# Reading an antibody interface on the ATP synthase epsilon chain

The starting design is an antibody Fv that straddles a loop and neighbouring strands of its target, the epsilon chain of Psychromonas ATP synthase. All structures and binding outcomes here are computed, with no affinity measurements behind them.

Target: MAAQIQLKILLPYATFAEKLDVERIVAETNLGFIGILPNRLDCSAVLTAGIFCYQCKNKAEVFIAVDQGILVKTGFNVLVSVRRAIGQADLSRLHALVKKEFLVVDENEKRLQATMVKLETGFLRQLGNFQHQ

Starting design: VH: DVQLQESGPSLVKPSQTLSLTCSVTGDSIADEAWSWIRKFPGNRLEYMGYVEDKETIYYNPSLKSRISITRDTSKNQYYLDLNSVTTEDTATYYCANGSLDYWGQGTLVTVSA VL: DIVLTQSPATLSVTPGNSVSLSCRASQSVFAFLHWYQQKSHESPRLLIKFTNDRESGIPSRFSGSGSGTDFTLSINSVETEDFGMYFCQQDLLGLYTFGGGTKLEIK

Modelled complex:
């Protein structure tokens, strides 16, 4: 089998998702977006409220709205620990869920406006140069 | 070994709907994404979209008002419908798997009066 | 929209010589850049995945490099079967686009 990521997404009191056949991950960190492949260097990152994406070979991309947390890659294992997560395949609905559920708490919503522009106008197409208790 | 084969009309009149079928053998289409791509005269490739299941579908924004991709797992087939075609839709149409490493042989569809 | 710009549009080469084909993305695609070959009357053939991961059965004279916005497909010692079209393709977050292609032809 080609090298694949073993992904586990944890909430404080439950496992949100576990996938053993992930080909790639894109996550929003405090330092910008990062792309993760199986055969790349180990890393750790601080996740910000936003979109987390993974894809298994020959499958549709899976989009997950996540709250703040951490991501750790060790070998082929990626462990994601976030405060909240909401899964949705449809990015348009995921925009609404992020705005409604995660960003409303943060009334200083310069981040909200920036996040929405990313999600609507080209965020899915533009990830490289950048990056709510 | 996965094999894909496009079928459908080679000539379609303007304003009609272009309908193509992709027959997949060697693997089940269930639980995977399946793509349509087209190549215009002049060698420009355009990704059209994919279908995975009834709620997991992607359409290229440039086509989203006209395109429908559906599937029938009992026949191991998936389908492309492109509405209101014009001569600018003349292209070779390919079906392919989700990661684009298995392609059908392609079918030329000409749109003319 | 992520635009992939391939250059040159046409590259004439004598078999045995080496060439490099360029693909430039309008914004970073990380390493999510793939290369395809398409010969006349054939379907596209995946050569290289994720920038530099050569597909099974692809000759070692093909190699890829780059990251972010600038990517290169290199063909060391071109053979007569290598002539045809070469496309780059990116699939960052479902935003699947192709470059305009480079035609590799005999000089």
């Amino acid at each position: 089998m080609a090298a694949q990521i073993q992904l586990k997404i944890l909430l404080p009191y439950a496992t949100f998702a576990e996938k053993l056949d992930v080909e790639r991950i894109v996550a929003e960190t405090n330092l910008g977006f990062i792309g993760i492949l199986p055969n790349r260097l180990d890393c750790s990152a601080v996740l910000t409220a936003g979109i987390f994406c993974y894809q298994c070979k020959n499958k549709a991309e899976v989009f997950i709205a996540v709250d703040q947390g951490i991501l750790v890659k060790t070998g082929f294992n990626v462990l994601v620990s976030v405060r909240r997560a909401i899964g949705q395949a449809d990015l348009s609905r995921l925009h609404a869920l992020v705005k409604k559920e995660f960003l409303v708490v943060d009334e200083n919503e310069k981040r909200l406006q920036a996040t929405m522009v990313k999600l609507e106008t080209g965020f899915l197409r533009q990830l490289g140069n950048f990056q709510h208790q | 070994d996965v094999q894909l084969q496009e079928s459908g009309p080679s000539l379609v009149k303007p304003s009609q709907t272009l309908s193509l079928t992709c027959s997949v053998t060697g693997d089940s289409i269930a639980d995977e994404a399946w793509s349509w791509i087209r190549k215009f005269p002049g060698n420009r490739l355009e990704y059209m979209g994919y279908v995975e299941d009834k709620e997991t579908i992607y359409y290229n924004p440039s086509l989203k008002s006209r395109i429908s991709i559906t599937r029938d797992t009992s026949k191991n087939q998936y389908y492309l419908d492109l509405n209101s075609v014009t001569t600018e839709d003349t292209a070779t149409y390919y079906c392919a798997n989700g990661s684009l490493d298995y392609w059908g042989q392609g079918t030329l569809v000409t749109v003319s009066a | 929209d992520i635009v992939l710009t391939q250059s040159p549009a046409t590259l004439s080469v004598t078999p045995g010589n080496s060439v490099s084909l360029s693909c430039r993305a309008s914004q970073s695609v990380f390493a999510f850049l793939h290369w395809y070959q398409q010969k006349s009357h054939e379907s596209p053939r995946l050569l290289i995945k994720f920038t530099n991961d050569r597909e099974s059965g692809i000759p070692s004279r093909f190699s890829g490099s780059g990251s972010g916005t600038d990517f290169t497909l290199s063909i060391n010692s071109v053979e007569t079967e290598d002539f045809g079209m070469y496309f780059c393709q990116q699939d960052l977050l479902g935003l699947y686009t192709f470059g305009g292609g480079t035609k590799l032809e005999i000089k």

Numbering runs sequentially along each chain and follows no antibody scheme. The heavy chain holds the target loop from Lys57 to Ala60, with hydrogen bonds clustered on Asn58 and a salt bridge from heavy-chain Asp101 to Lys57. The light chain lays phenylalanines and a leucine across the strands carrying Arg24, Val26, Phe33 and Cys53. Each round is compared with the reference, the best design so far.

## The strand face and the Asn58 loop

Round 1 combines heavy-chain Glu52Gln with light-chain Phe32Tyr. Glu52 rests against target Lys59 and Ala60 and hydrogen-bonds to the Ala60 backbone, while Phe32 covers Arg24, Val26 and Leu37. How would you describe the pair's impact on predicted binding?

Result: Negligible, most likely, so the starting design remains the reference. Gln52 keeps the hydrogen bond but loses the packing. Tyr32 retains the ring's contacts and adds hydrogen bonds to the backbone of target Ile25 and Ile36. Both mutations may be tolerated, or their effects may cancel.

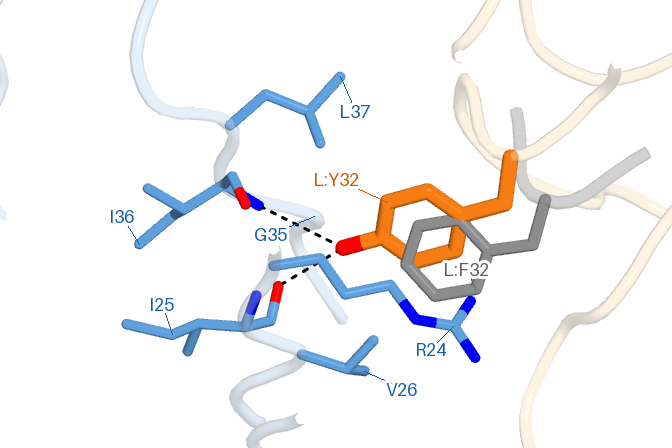
Light-chain Phe32Tyr near target Arg24, Ile25, Val26, Ile36 and Leu37, with the old side chain gray, the new one orange and target residues blue. The close-ups each come from a single predicted structure, whose polar contacts are dashed; only those that persist from model to model count as bonds in the text.

Round 2 makes light-chain Leu93Tyr. Leu93 nestles against target Val26, Cys53 and Leu127, and its backbone hydrogen-bonds to Glu61. Is the variant a weaker or stronger partner for the target?

Result: Much weaker, the prediction suggests, and it is dropped. The variant cannot be placed reliably on the target. A rigid ring with a polar tip probably fits this hydrophobic patch poorly.

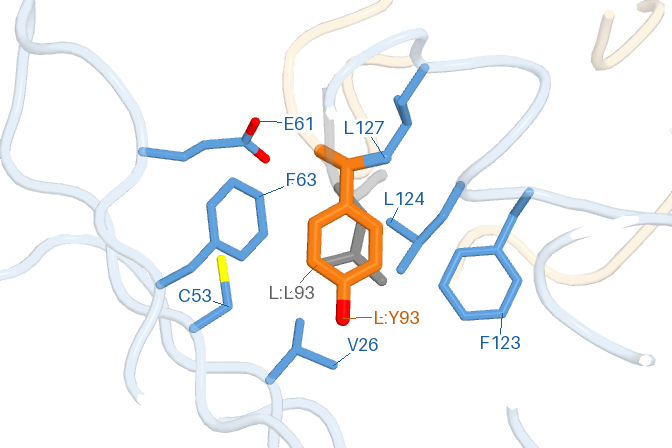
Light-chain Leu93Tyr among target Val26, Cys53, Glu61, Phe63 and Leu127.

Round 3 pairs heavy-chain Asn97Pro with light-chain Tyr96Trp. Asn97 hydrogen-bonds to target Asn58, and Tyr96 only grazes Gln55. Would you classify the effect on predicted affinity as enhancing, neutral or detrimental?

Result: Strongly detrimental, so the reference stands. No dependable binding arrangement emerges. Proline lacks asparagine's side-chain amide and constrains the backbone, while tryptophan needs more room. Either could be responsible.

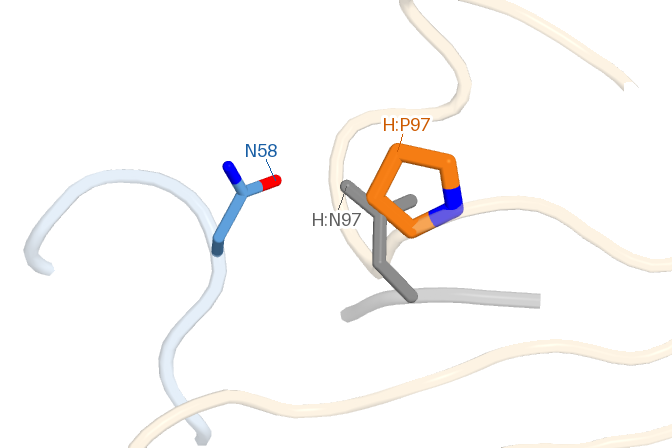
Heavy-chain Asn97Pro beside target Asn58.

Round 4 introduces light-chain Leu92Glu and Leu95Lys. Leu92 brushes target Arg24 and Val26, and Leu95 brushes Gln126. Do these mutations hurt binding?

Result: Yes, predicted binding suffers badly, and both are discarded. The variant's position on the target is uncertain. Such faint original contacts explain little, though placing two charges in a largely hydrophobic loop may disturb its fit.

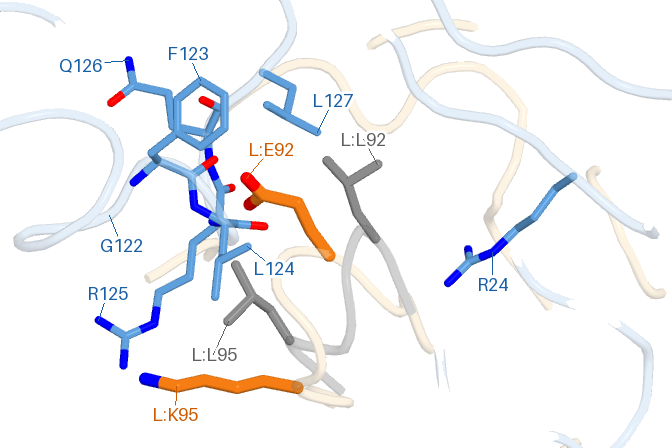
Light-chain Leu92Glu and Leu95Lys laid onto the earlier design's pose, near target Arg24 and residues Gly122 to Leu127.

Round 5 combines heavy-chain Ser99Asp with light-chain Gln27Tyr. Ser99 hydrogen-bonds to target Asn58 through both backbone and side chain, whereas Gln27 hardly reaches Gln126. What impact would you expect on binding?

Result: Very negative, most likely, and the reference is unchanged. The prediction settles on no convincing complex. Aspartate cannot donate a hydrogen bond as serine's hydroxyl does, which may upset the Asn58 network, but the tyrosine could also contribute.

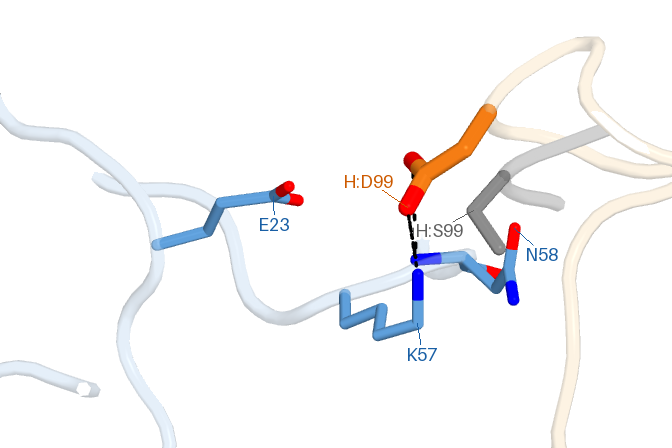
Heavy-chain Ser99Asp with target Glu23, Lys57 and Asn58.

## CDR-L1 and the contacts around Ala60

Round 6 makes light-chain Phe30Val. Phe30 lies across target Phe33, Ile34 and Gly35. Is this variant a weaker or stronger partner?

Result: Stronger, it appears from the prediction, and it becomes the reference. Val30 touches only Phe33, and the binder shifts. Light-chain Phe32 trades target Leu37 for Gly35, while light-chain Phe50 and the Leu92 backbone gain contact with target Arg24. Light-chain Asp91 loses its salt bridge to that arginine. The smaller side chain may let its neighbours settle more comfortably onto the strands.

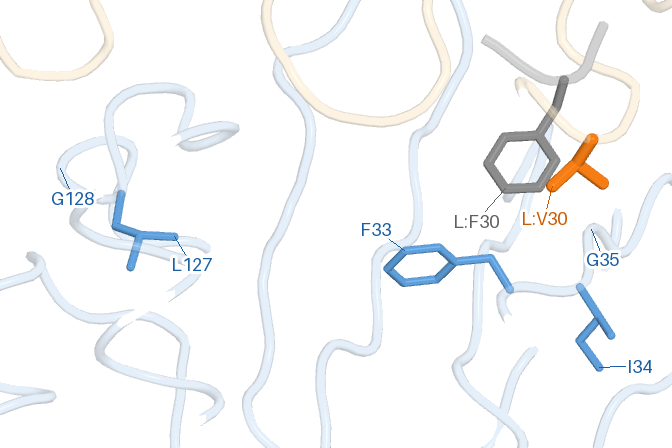
Light-chain Phe30Val beside target Phe33, Ile34 and Gly35.

Round 7 pairs heavy-chain Glu32Gly with light-chain Phe32Ile. Glu32 leans on target Asn58, and Phe32 now covers Arg24, Val26 and Gly35. Is the effect on predicted affinity enhancing, neutral or detrimental?

Result: Sharply detrimental, so the Val30 design stays. No trustworthy placement is found. Glycine removes a side chain and loosens the backbone, while isoleucine lacks the flat face shared by phenylalanine and the tyrosine of round 1. Their individual costs cannot be separated.

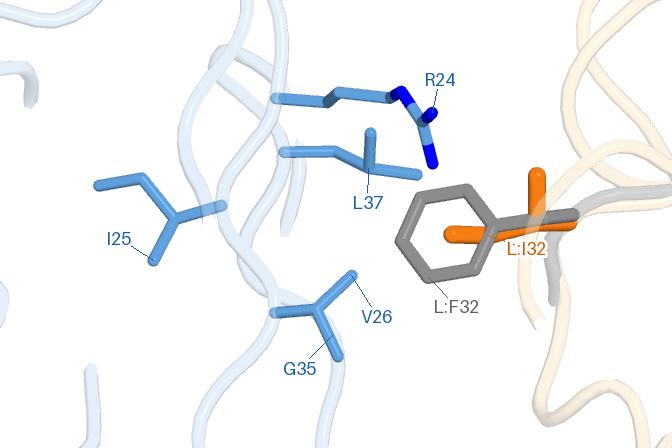
Light-chain Phe32Ile laid onto the earlier design's pose, near target Arg24, Val26, Gly35 and Leu37.

Round 8 makes heavy-chain Tyr50Asn, replacing a ring that rests on target Ala60. Does it hurt binding?

Result: No, predicted binding is essentially unchanged, and the reference keeps Tyr50. Asn50 scarcely reaches Ala60, and the binder repositions. Heavy-chain Glu52 gains a salt bridge to target Lys59, heavy-chain Ser99 bonds to the Asn58 backbone, and light-chain Tyr96 bonds to Gln55. These polar contacts may offset the lost packing.

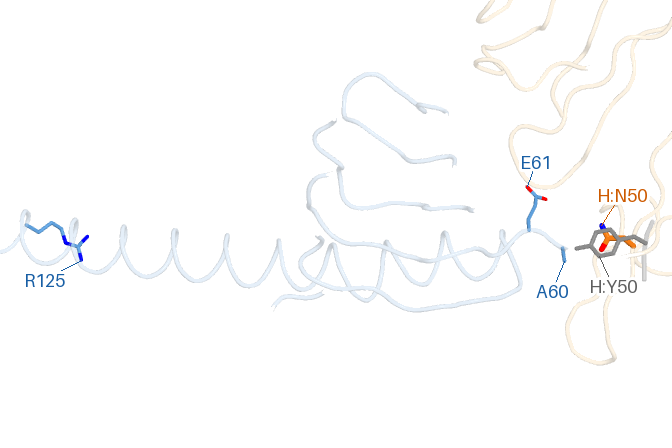
Heavy-chain Tyr50Asn near target Ala60, Glu61 and Arg125.

Round 9 combines heavy-chain Glu52Gln with light-chain Leu95Gln. Glu52 touches target Ala60 and hydrogen-bonds to its backbone, while Leu95 has no lasting target contact. How would you describe the impact on predicted binding?

Result: Positive, most likely, and both mutations join the reference. Gln52 keeps the hydrogen bond, and Gln95 also makes no lasting contact. Light-chain Phe32 regains target Leu37 and light-chain Tyr96 bonds to Glu61, while the light-chain Leu92 backbone lets go of Arg24. The benefit may be indirect. Glu52Gln was also part of a neutral pair in round 1, so neither mutation can take sole credit.

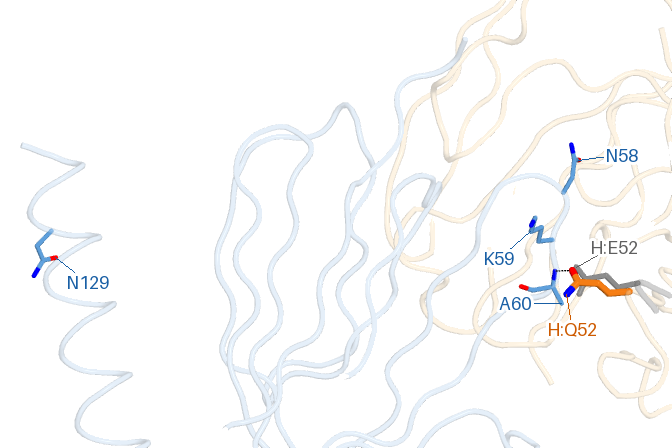
Heavy-chain Glu52Gln near target Asn58, Lys59, Ala60 and Asn129.

## CDR-L3 between Arg24 and Glu61

Round 10 makes light-chain Leu93Met. Leu93 now sits among target Val26, Phe33, Cys53 and Phe63. Is the variant a weaker or stronger partner?

Result: Apparently neither, by prediction, so leucine stays. Met93 keeps those contacts and also reaches Ile51. Together with the tyrosine result, this suggests that the patch accepts pliable, nonaromatic hydrophobic side chains, with little reward for extra reach.

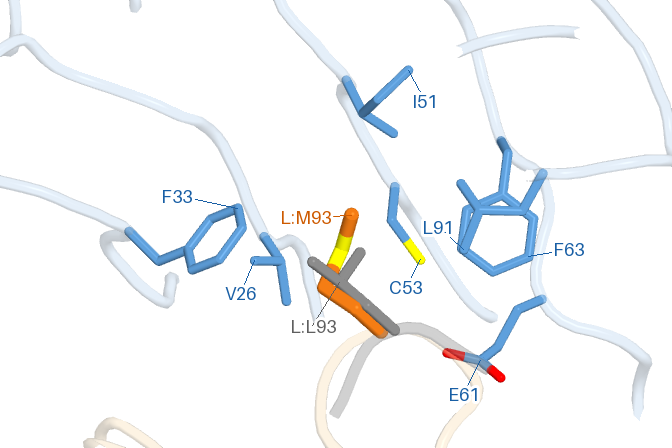
Light-chain Leu93Met among target Val26, Phe33, Ile51, Cys53 and Phe63.

Round 11 makes light-chain Gly94Met. The Gly94 backbone hydrogen-bonds to target Glu61. Would you call the effect on predicted affinity enhancing, neutral or detrimental?

Result: Detrimental, and glycine is retained. Met94 lies against Phe63 but loses the Glu61 bond. Light-chain Tyr96 gains packing with target Glu61, and the light-chain Leu92 backbone bonds to Arg24 again, yet these do not compensate. Glycine probably permits the backbone shape needed to meet Glu61.

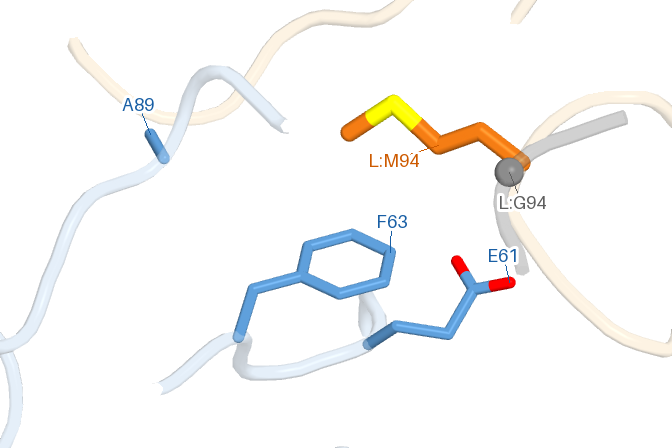
Light-chain Gly94Met near target Glu61, Phe63 and Ala89, with the old binder laid onto the new pose.

Round 12 makes light-chain Asp91Glu. Asp91 holds target Arg24 through a backbone hydrogen bond. Does the longer side chain hurt binding?

Result: No, computed binding is about the same, and the reference stands. Glu91 keeps that bond, lies along Arg24 and forms a salt bridge with it. Light-chain Lys49 pairs with target Glu23, and light-chain Leu92 exchanges its Val26 packing for a backbone bond to Arg24. The new charge pairs may barely repay the cost of shedding water.

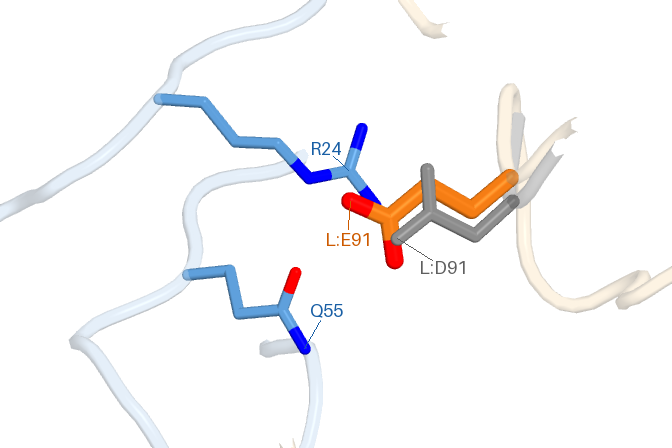
Light-chain Asp91Glu beside target Arg24 and Gln55.

Round 13 makes light-chain Asp91His, starting again from the aspartate whose backbone bonds to target Arg24. What impact would you expect on binding?

Result: Positive, most likely, making this the new reference. His91 keeps the backbone bond, adds side-chain hydrogen bonds to Arg24 and Glu61, and rests against Glu61. The light-chain Leu92 backbone regains Arg24, while light-chain Tyr96 loses its bond to Glu61. Histidine can both donate and accept hydrogen bonds, so it may suit these opposite charges better than either acid does.

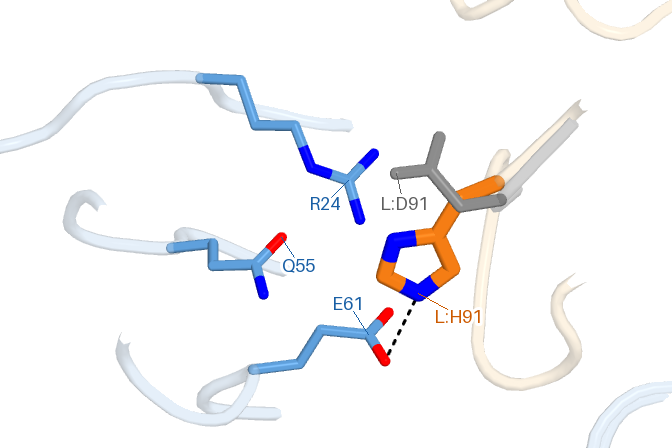
Light-chain Asp91His near target Arg24, Gln55 and Glu61, with the old binder laid onto the new pose.

Round 14 pairs heavy-chain Gly98Ala with light-chain Leu92Gly. Gly98 skims target Asn58, while Leu92 touches Val26 and bonds to Arg24 through its backbone. Is this variant a weaker or stronger partner?

Result: Far weaker, it appears from the prediction, and it is set aside. Ala98 presses against Asn58, and Gly92 keeps the backbone bond but loses Val26. Heavy-chain Ser99 gains a bond to the target's Asn58 backbone, and light-chain His91 gains packing with Arg24. These contacts do not readily explain so large a fall. Crowding in CDR-H3 or a looser CDR-L3 could be responsible.

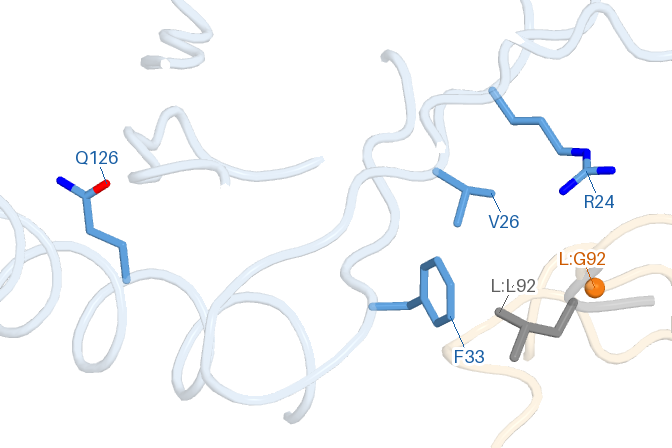
Light-chain Leu92Gly near target Arg24, Val26, Phe33 and Gln126.

## The whole interface

The best design comes from round 13 and carries heavy-chain Glu52Gln with light-chain Phe30Val, Asp91His and Leu95Gln. It is predicted to bind far better than the starting design, with a confidently modelled interface.

Final design: VH: DVQLQESGPSLVKPSQTLSLTCSVTGDSIADEAWSWIRKFPGNRLEYMGYVQDKETIYYNPSLKSRISITRDTSKNQYYLDLNSVTTEDTATYYCANGSLDYWGQGTLVTVSA VL: DIVLTQSPATLSVTPGNSVSLSCRASQSVVAFLHWYQQKSHESPRLLIKFTNDRESGIPSRFSGSGSGTDFTLSINSVETEDFGMYFCQQHLLGQYTFGGGTKLEIK

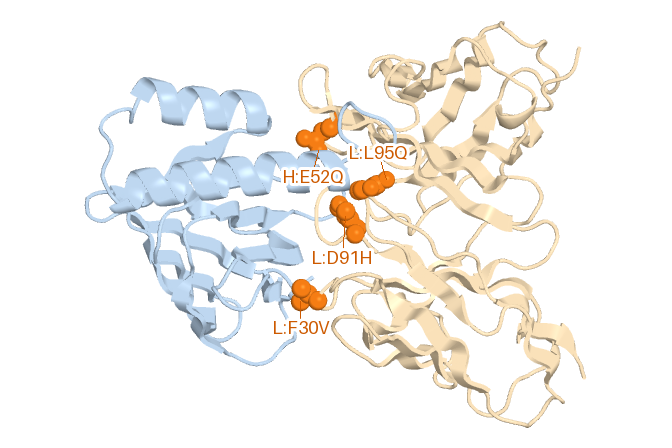
The final complex, with the target pale blue, the binder pale orange and side chains that differ from the start shown as orange spheres.

## What this target wants

At the target's Lys57 to Ala60 loop, the predictions favor a polar grip. Heavy-chain Asn97, Ser99 and the Ala33 backbone hydrogen-bond to Asn58, Asp101 pairs with Lys57, and Gln52 meets the Ala60 backbone. The ring at heavy-chain position 50 appears dispensable.

On the target's strands, they favor a well-fitted light chain: compact valine at 30 against Phe33, an aromatic ring at 32 over Arg24 and Val26, and leucine or methionine at 93 in the hydrophobic patch. Histidine at 91 links Arg24 with Glu61, and glycine at 94 preserves a backbone bond to Glu61.

The clearest mutations to avoid are light-chain Leu93Tyr and Gly94Met. Replacing light-chain Leu92, removing the ring of light-chain Phe32 or altering heavy-chain residues 32 and 97 to 99 also looks risky, although that evidence comes only from paired mutations. Extra contacts or salt bridges alone do not reliably improve predicted binding.